# Two Helices on a Strand Surface: A Minibinder for RimM

## The surface to be covered

The patch that the binder covered was built mostly from strands, with greasy side chains in the middle and charged and polar ones around the rim. It belonged to the ribosome maturation factor RimM from Spiroplasma, a protein that helps assemble the small ribosomal subunit. The binder was an 80-residue minibinder. Every structure and every binding effect described here was computed; none was measured in a laboratory.

Target sequence: MDIRNELIQVGKISTSHGIKGELKFKIDSNFIDNSNWDNATIFLSGSETQIIPAVVERSFYKNNHLIVKLYDYNSINEIQEILGKYVLIKKNNQLVSEVKNSINFKVYFEEKLFGEVIEELNNTAQKVLRVKYFNSDQSILVPMVERFVVDIDEVSQKIFLQNLKELL

Starting binder sequence: NEDVEKLRELLENGDQEAIMELIEEMMEKADDKGRKILRALQVAIYQYFNEVEDETERELYKAAVEQLINRLARYLEKKQ

Backbone model:
């Protein structure tokens, strides 16, 4: 069995951090980092067919960058072989969660079709949805918080809102 | 290396307790680099025995353990 079928790519080792083998680990934007990576077994992959296993010795955030140190990579010389490699982890994990995407969901207010999500803005402390009115080219920004969002049904791709007059 | 061959043998027999005892003995006499490799191996072996849900995950961790053992073997050859 090809073990790559049991792995998912979640990011890459982008560059060195300092001189003692610490690395910046850039997690792909479609994942949310859920956990402490200490003692996680990861798999490093590049353009070759070989997958290189490594174990995270410690992890921490600095300036919004995830920094990892791998147990047997202790200097800038030793890490050269793994810079730029993709980071793969087992599919059944608790290290990351996939970011949900609500673009094109139908938006309902007071049980009537109000509009459709056309954009997600993720660069603030909270997610904000741009919702286009059903019968118009105009749109409104809706913060994705309980005050305004009652429910999100991912199966039917519907979002149900409340208190919209506060935003109008 | 005798310790490396013993590790491979114990892994094939599935004797987790004996493996961990051997690794601890090797760590007591290792330098800093050796201890880091052995610690990674210890973690991966624990996961191989205790943190897999099915045989496909076991094969994944087995591959990781075998590559770490190979890394240990190469390191020990350089120290001779």
């Amino acid at each position: 069995m090809d073990i790559r079928n049991e792995l998912i790519q979640v990011g890459k080792i982008s560059t060195s951090h300092g001189i003692k083998g610490e690395l910046k680990f850039k997690i792909d934007s479609n994942f949310i980092d859920n956990s402490n990576w200490d003692n996680a077994t990861i798999f490093l992959s590049g353009s070759e067919t070989q997958i290189i296993p490594a174990v995270v010795e410690r992890s921490f955030y600095k300036n919004n960058h995830l920094i990892v140190k791998l147990y047997d990579y202790n200097s800038i010389n030793e890490i050269q072989e793994i810079l730029g490699k993709y980071v793969l982890i087992k599919k059944n994990n608790q290290l990351v969660s996939e970011v949900k995407n609500s673009i094109n969901f139908k938006v309902y207010f007071e049980e009537k079709l109000f509009g459709e999500v056309i954009e997600e803005l993720n660069n603030t402390a909270q997610k904000v949805l741009r919702v286009k009115y059903f019968n118009s080219d105009q749109s409104i920004l809706v913060p994705m918080v309980e005050r305004f969002v009652v429910d999100i049904d991912e199966v039917s791709q519907k979002i149900f809102l409340q208190n919209l007059k506060e935003l109008l | 290396n005798e310790d490396v061959e013993k590790l491979r043998e114990l892994l094939e027999n599935g004797d987790q307790e004996a493996i961990m005892e051997l690794i601890e003995e090797m760590m007591e006499k290792a330098d800093d680099k050796g201890r880091k490799i052995l610690r990674a191996l210890q973690v991966a072996i624990y996961q191989y025995f205790n943190e897999v849900e099915d045989e496909t995950e076991r094969e994944l961790y087995k591959a990781a353990v075998e590559q770490l053992i190979n890394r240990l073997a190469r390191y020990l050859e350089k120290k001779q």

Two binder helices made most of the contacts. Helix 4 laid Leu60 and Ala64 over the target's Ile3, Leu7, Phe43 and Pro53. Helix 3 set Ala40 and Val43 against the target's Val55, while Lys33 and Lys36 reached its charged rim. This starting design was the first reference, and each mutant was compared with the best design so far.

## Helix 4 over the greasy center

The first mutant, p.Leu60Ile/p.Arg71Ile, was predicted to bind much more weakly, so the reference stayed. Leu60 had rested on the target's Ile3, Leu7, Phe43 and Lys90, and Arg71 had hydrogen-bonded to the backbone of Pro53 and paired with Asp72. The mutant's modelled complex was too uncertain to read new contacts. Isoleucine cannot replace arginine's charge, which may have contributed, but the two mutations were not separated.

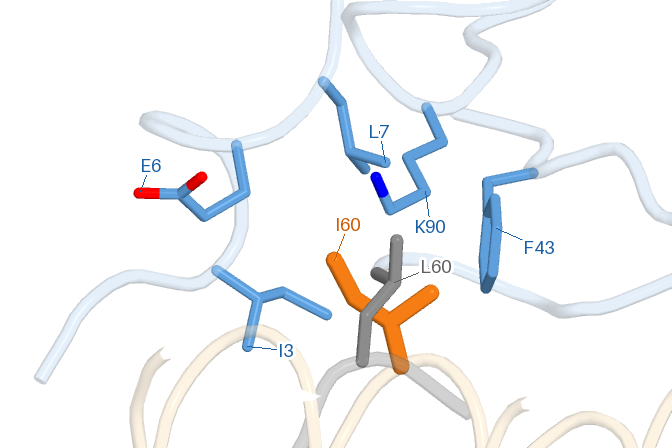
Close-up of p.Leu60Ile near the target's Ile3, Leu7, Phe43 and Lys90, with the old side chain in gray, the new one in orange and the target's residues in blue. These views use one predicted model apiece and draw its polar contacts as dashes; the text counts only contacts that most of the models share.

## The charged rim beside helix 3

Next came p.Lys36Glu/p.Ala44Ile, which was predicted to be beneficial and became the new reference. Lys36 had paired with the target's Glu57 but sat near the like-charged Lys69. Glu36 reversed this, pairing with Lys69 and lying near Glu57, and it added hydrogen bonds to Asn74 and the backbone of Asp72. Ile44 rested on the target's Thr41 and Val55, where Ala44 had made only slight contact. The added contacts at both positions probably helped, in unknown shares.

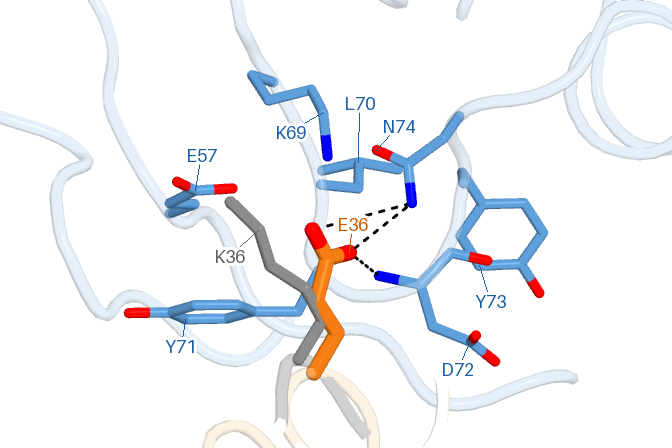
Close-up of p.Lys36Glu near the target's Glu57, Lys69, Asp72 and Asn74.

The mutant p.Glu36Gln/p.Val43Ala was then predicted to be neutral, and the reference was kept. Gln36 gave up the salt bridge with the target's Lys69 but hydrogen-bonded to both Glu57 and Lys69, and still to the backbone of Asp72. Ala43 stayed against Val55 but lost Asn39. An uncharged amide can hydrogen-bond to either charged neighbor, which may be why losing the salt bridge cost little.

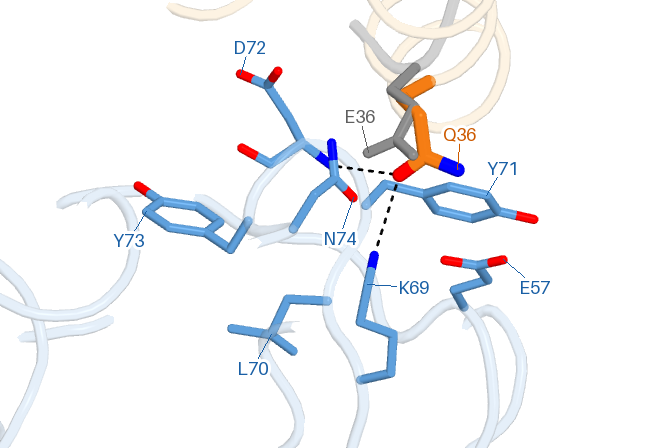
Close-up of p.Glu36Gln near the target's Glu57, Lys69, Tyr71 and Asp72.

## From the start of helix 4 back to helix 3

With p.Thr56Ile/p.Ala64Trp, the mutant was computed to be strongly unfavorable and was not carried forward. Thr56 had touched the target's Met1 and hydrogen-bonded to Glu6; Ala64 had fitted against Phe43 and Pro53. No reliable arrangement emerged for the mutant. Tryptophan is far larger than alanine and may not have fitted there, though the isoleucine could also have contributed.

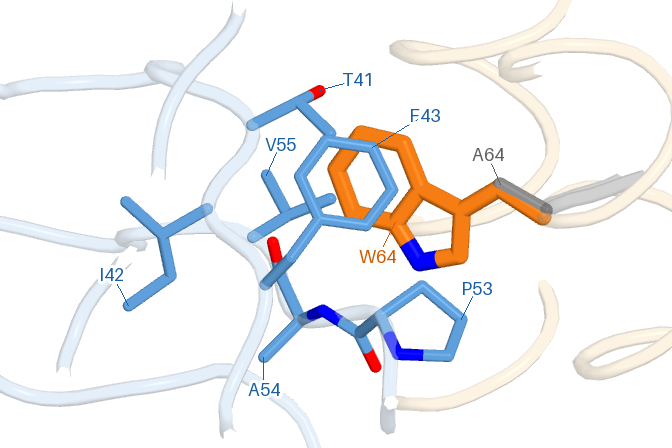
Close-up of p.Ala64Trp laid onto the earlier design's pose, near the target's Phe43 and Pro53.

The mutant p.Arg39Tyr/p.Ala40Lys was expected to be a far weaker binder, leaving the reference in place. Tyr39 kept Arg39's contact with the target's Tyr71. Lys40 stayed against Val55 and gained a salt bridge with Asp72, but lost Tyr71, and binder Val43 lost its contact with Asn39. These modest changes do not explain so large a predicted loss.

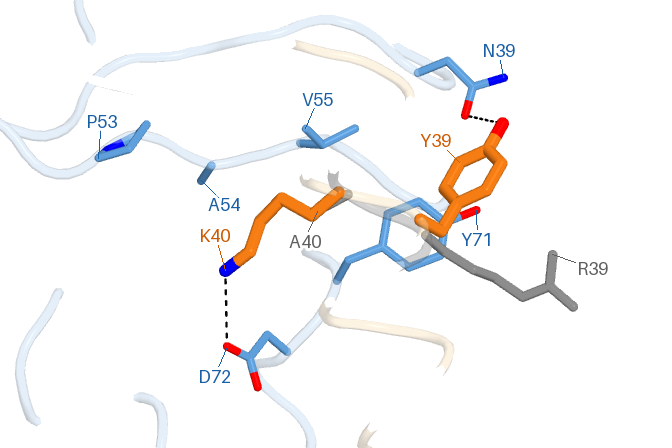
Close-up of p.Arg39Tyr and p.Ala40Lys near the target's Val55, Tyr71 and Asp72.

The rim position returned in p.Glu36Gln/p.Thr56Gly, which was predicted to bind more tightly and replaced the reference. Gln36 lay against the target's Tyr71, Asp72 and Asn74 and kept the hydrogen bond to the backbone of Asp72. Gly56 had almost no contact with Met1 or Glu6, so Thr56's hydrogen bond to Glu6 was gone. Removing a negative charge from beside the target's Glu57 may have helped. Yet the same glutamine had been neutral alongside p.Val43Ala, so the gain cannot be assigned to either mutation.

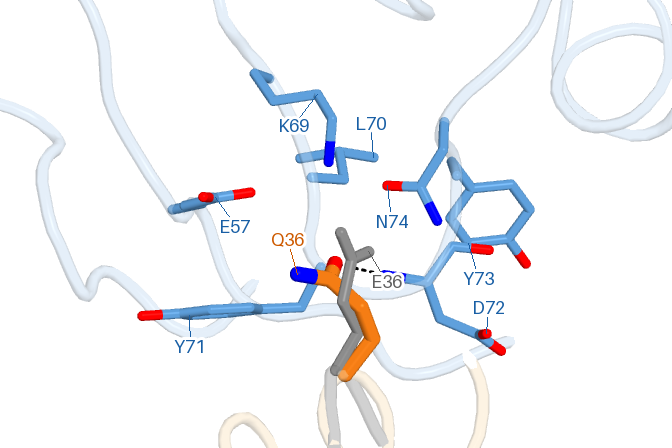
Close-up of p.Glu36Gln near the target's Tyr71, Asp72 and Asn74.

## Aromatic and small side chains facing the strands

The mutant p.Tyr48Glu/p.Tyr61Phe was predicted to be neutral, and the reference did not change. Neither Tyr48 nor Glu48 held a steady contact with the target. Phe61 kept Tyr61's contacts with Thr41 and Lys90 but not the one with Phe43. Phenylalanine keeps the aromatic ring and loses only the hydroxyl, which may be why little changed.

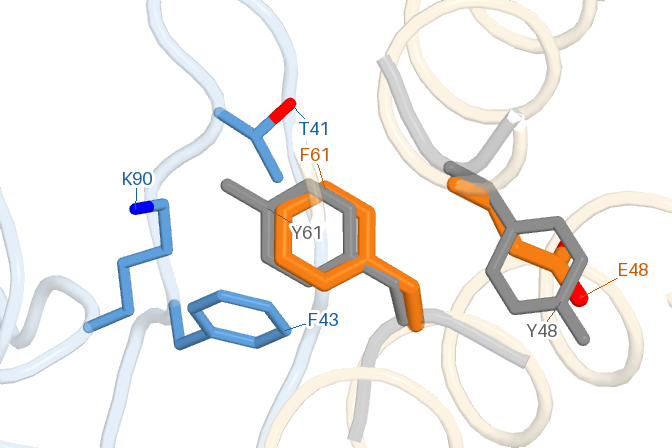
Close-up of p.Tyr48Glu and p.Tyr61Phe near the target's Thr41, Phe43 and Lys90.

For p.Val43Ala/p.Tyr48Glu, the computed effect was again close to nil, and the reference stood. Ala43 remained on the target's Val55 without reaching Asn39, while binder Ile44 gained a contact with Val55. That extra greasy contact may have offset the smaller side chain. Position 48 again faced no target residue.

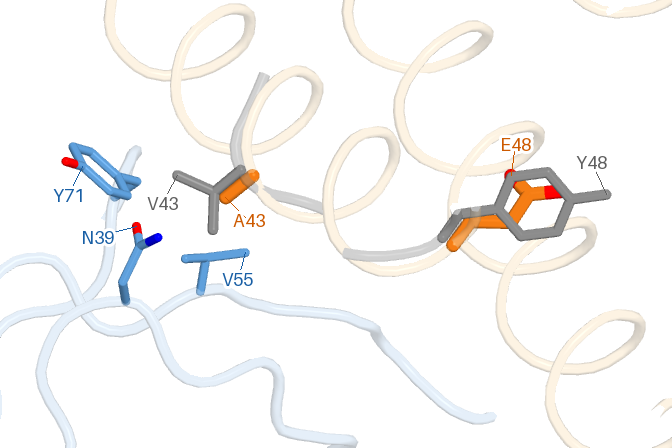
Close-up of p.Val43Ala and p.Tyr48Glu near the target's Asn39, Val55 and Tyr71.

The mutant p.Ala40Pro/p.Gln47Pro was predicted to be deleterious, so the reference was retained. Pro40 still touched the target's Val55 and Tyr71. Pro47, however, had no steady contact, whereas Gln47 had hydrogen-bonded to Thr41 and to the backbone of Asn39. Proline also fits poorly within a helix, so the loss may reflect strain in helix 3 as well as the missing hydrogen bonds.

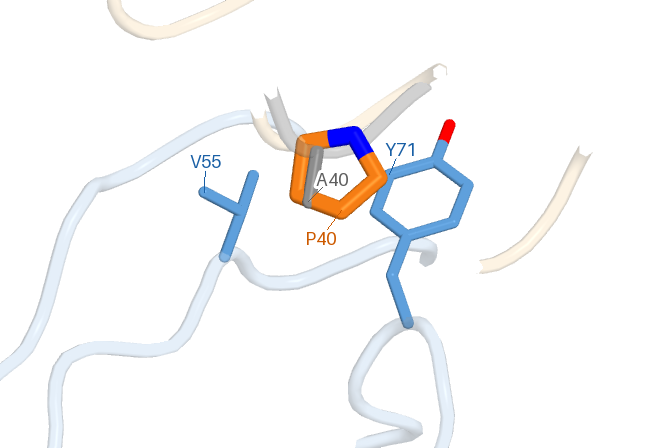
Close-up of p.Ala40Pro near the target's Val55 and Tyr71.

## Helix 4 from its charged end to its polar edge

Another pair on helix 4, p.Glu57Asp/p.Ala64Lys, was computed to be strongly unfavorable and was dropped. Glu57 had lain against the target's Lys90 and Asn92 and hydrogen-bonded to the backbone of Lys91 and Asn92, despite the like charge of Glu6 nearby. Ala64 had sat on Phe43 and Pro53. The mutant's pose was too unsure to interpret. A charged lysine facing those greasy residues is one plausible cause, but the shorter aspartate could also have mattered.

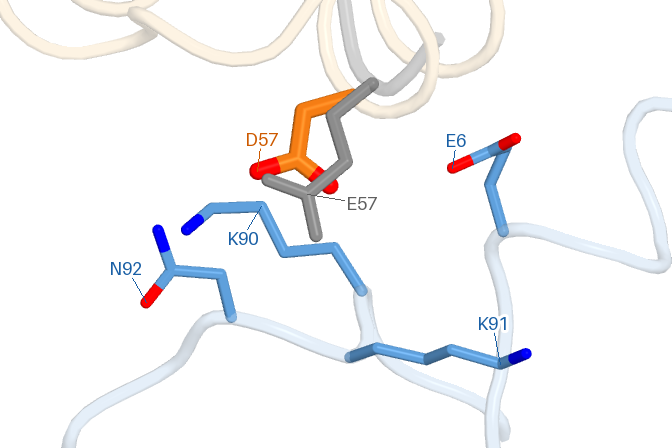
Close-up of p.Glu57Asp laid onto the earlier design's pose, near the target's Glu6, Lys90, Lys91 and Asn92.

The mutant p.Gln47Tyr/p.Gln67Gly was expected to be a weaker binder, and the reference remained. Tyr47 lost both hydrogen bonds that Gln47 had made, to the target's Thr41 and the backbone of Asn39. Gly67 lost the hydrogen bond to the backbone of Ile51 and nearly all contact with Pro53. A new salt bridge between binder Glu57 and the target's Lys90 evidently did not compensate in the prediction. The likeliest reason is the combined loss of polar contacts, though the shares are unknown.

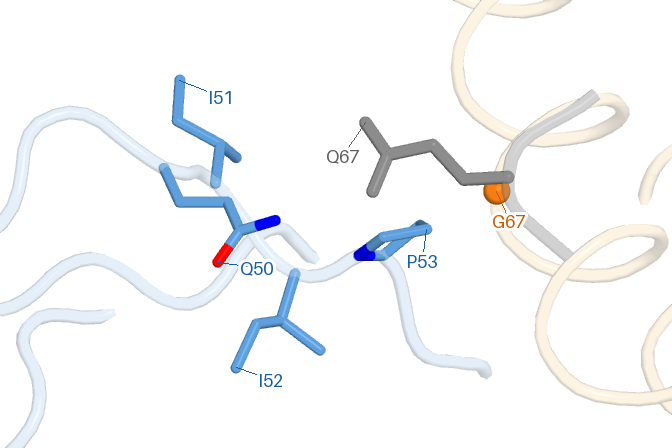
Close-up of p.Gln67Gly near the target's Ile51 and Pro53.

When p.Val43Ala/p.Tyr61Phe was modelled, it was predicted to be neutral, so nothing was carried forward. Phe61 kept all of Tyr61's contacts, with the target's Thr41, Phe43 and Lys90. Ala43 lost only Asn39, and binder Ile44 again gained Val55. The tyrosine hydroxyl appeared to add little here.

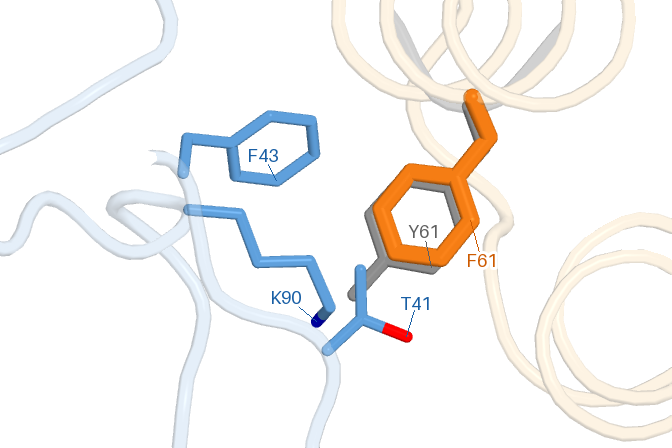
Close-up of p.Tyr61Phe near the target's Thr41, Phe43 and Lys90.

## Positions facing away, and their neighbors

The mutant p.Ala18Gly/p.Tyr48Glu was computed to be neither favorable nor unfavorable, and the reference was unchanged. Neither position held a steady contact with the target before or after. The only recorded shift was elsewhere, where binder Tyr61 lost the target's Phe43. With no contacts at stake, a small effect is unsurprising.

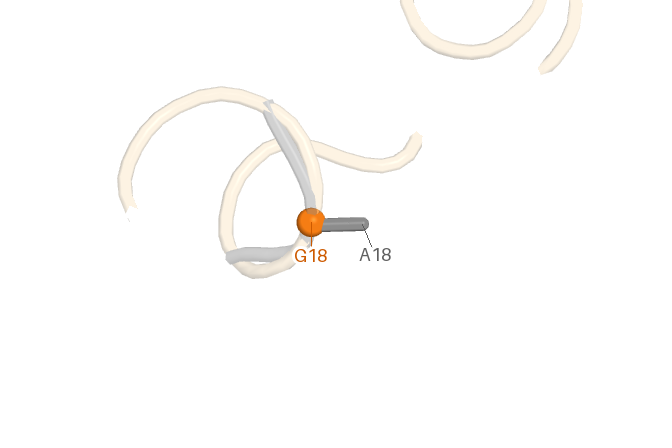
Close-up of p.Ala18Gly, with no target residue close enough to be drawn.

The mutant p.Leu60Lys/p.Ala64Ser was predicted to bind far more weakly, and the reference held. Leu60 had covered the target's Ile3, Glu6, Leu7 and Phe43, and Ala64 had covered Phe43 and Pro53. Once more the model gave no dependable pose. Lysine's charge probably suited the greasy residues under Leu60 badly, even with Glu6 nearby, but the serine's part is unknown.

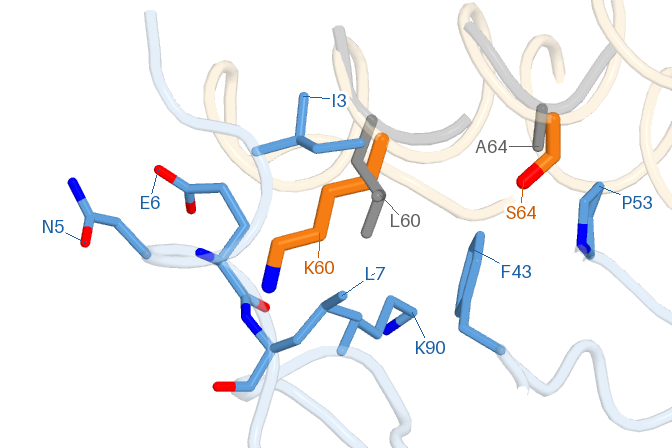
Close-up of p.Leu60Lys and p.Ala64Ser laid onto the earlier design's pose, near the target's Ile3, Glu6, Leu7, Phe43 and Pro53.

Then p.Met20Ile/p.Val43Thr was predicted to be neutral, leaving the reference as it was. Position 20 had no steady contact with the target in either form. Thr43 kept Val43's contacts with Asn39 and Val55. The two side chains are similar in size, which may be why the swap mattered little.

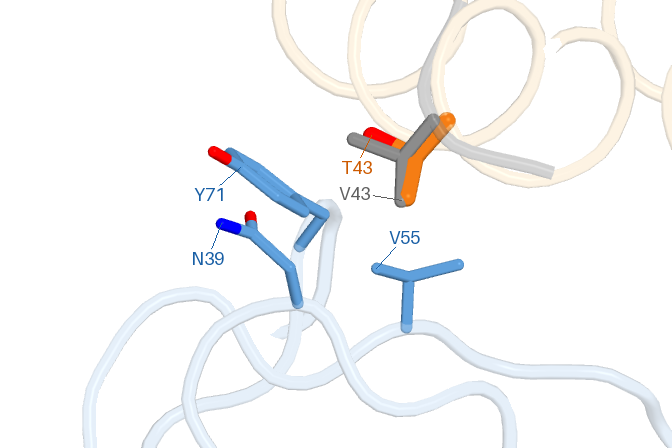
Close-up of p.Val43Thr near the target's Asn39, Val55 and Tyr71.

The mutant p.Ile44Thr/p.Gln67Ile was likewise predicted to be neutral and did not displace the reference. Thr44 only grazed the target's Thr41 and Val55, while Ile44 had rested firmly on Thr41. Ile67 lost the hydrogen bond to the backbone of Ile51 but stayed on Pro53. Its retained greasy contact may have made up for the lost polar one.

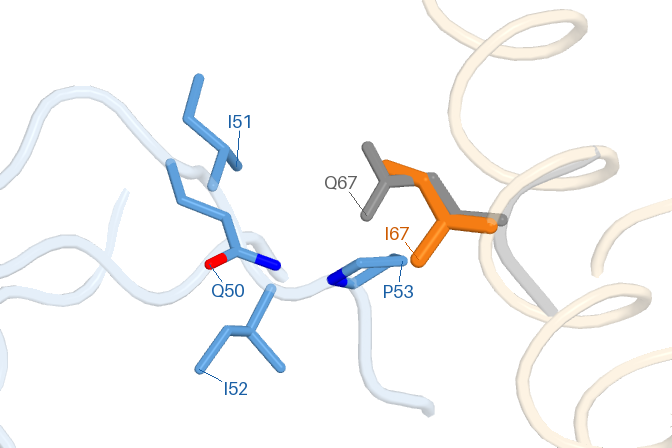
Close-up of p.Gln67Ile near the target's Ile51 and Pro53.

## The whole interface

The best design was therefore the one carrying p.Lys36Gln, p.Ala44Ile and p.Thr56Gly relative to the start. It was expected to be a far stronger binder than the starting design.

Final binder sequence: NEDVEKLRELLENGDQEAIMELIEEMMEKADDKGRQILRALQVIIYQYFNEVEDEGERELYKAAVEQLINRLARYLEKKQ

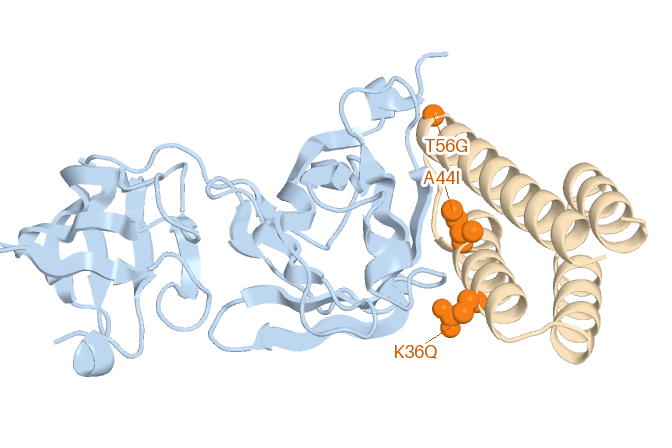
The whole final complex, with the target in pale blue, the binder in pale orange and the side chains that differ from the start as orange spheres.

## What this target wants from a binder

The predictions favor a greasy center on helix 4. Leucine at binder position 60 and alanine at 64 cover the target's Ile3, Leu7, Phe43 and Pro53, and every mutant that changed either was predicted to be much weaker. Each carried a second mutation, so the warning against charge or bulk there is strong but not isolated. Arg71 and Glu57 deserve similar caution, since each was changed only once, in such a pair.

On helix 3, the predictions favor glutamine at 47, which hydrogen-bonds to the target's Thr41 and the backbone of Asn39; both mutants lacking it were predicted to be weaker. Small alanine suits position 40, though its replacements were also tested only in pairs. At the rim, position 36 favors a polar side chain that can hydrogen-bond to the backbone of the target's Asp72. Glutamine does so without placing a charge beside Glu57 and Lys69.

Other positions look more forgiving. Valine, alanine and threonine were predicted to be roughly equal at 43, as were tyrosine and phenylalanine at 61. Position 67 seems to accept isoleucine in place of glutamine, while glycine appeared only in a weaker pair. Isoleucine at 44 and glycine at 56 arrived with predicted gains, but neither was shown to cause them. Positions 18, 20 and 48 do not touch the target, and changing them is unlikely to do much for the interface.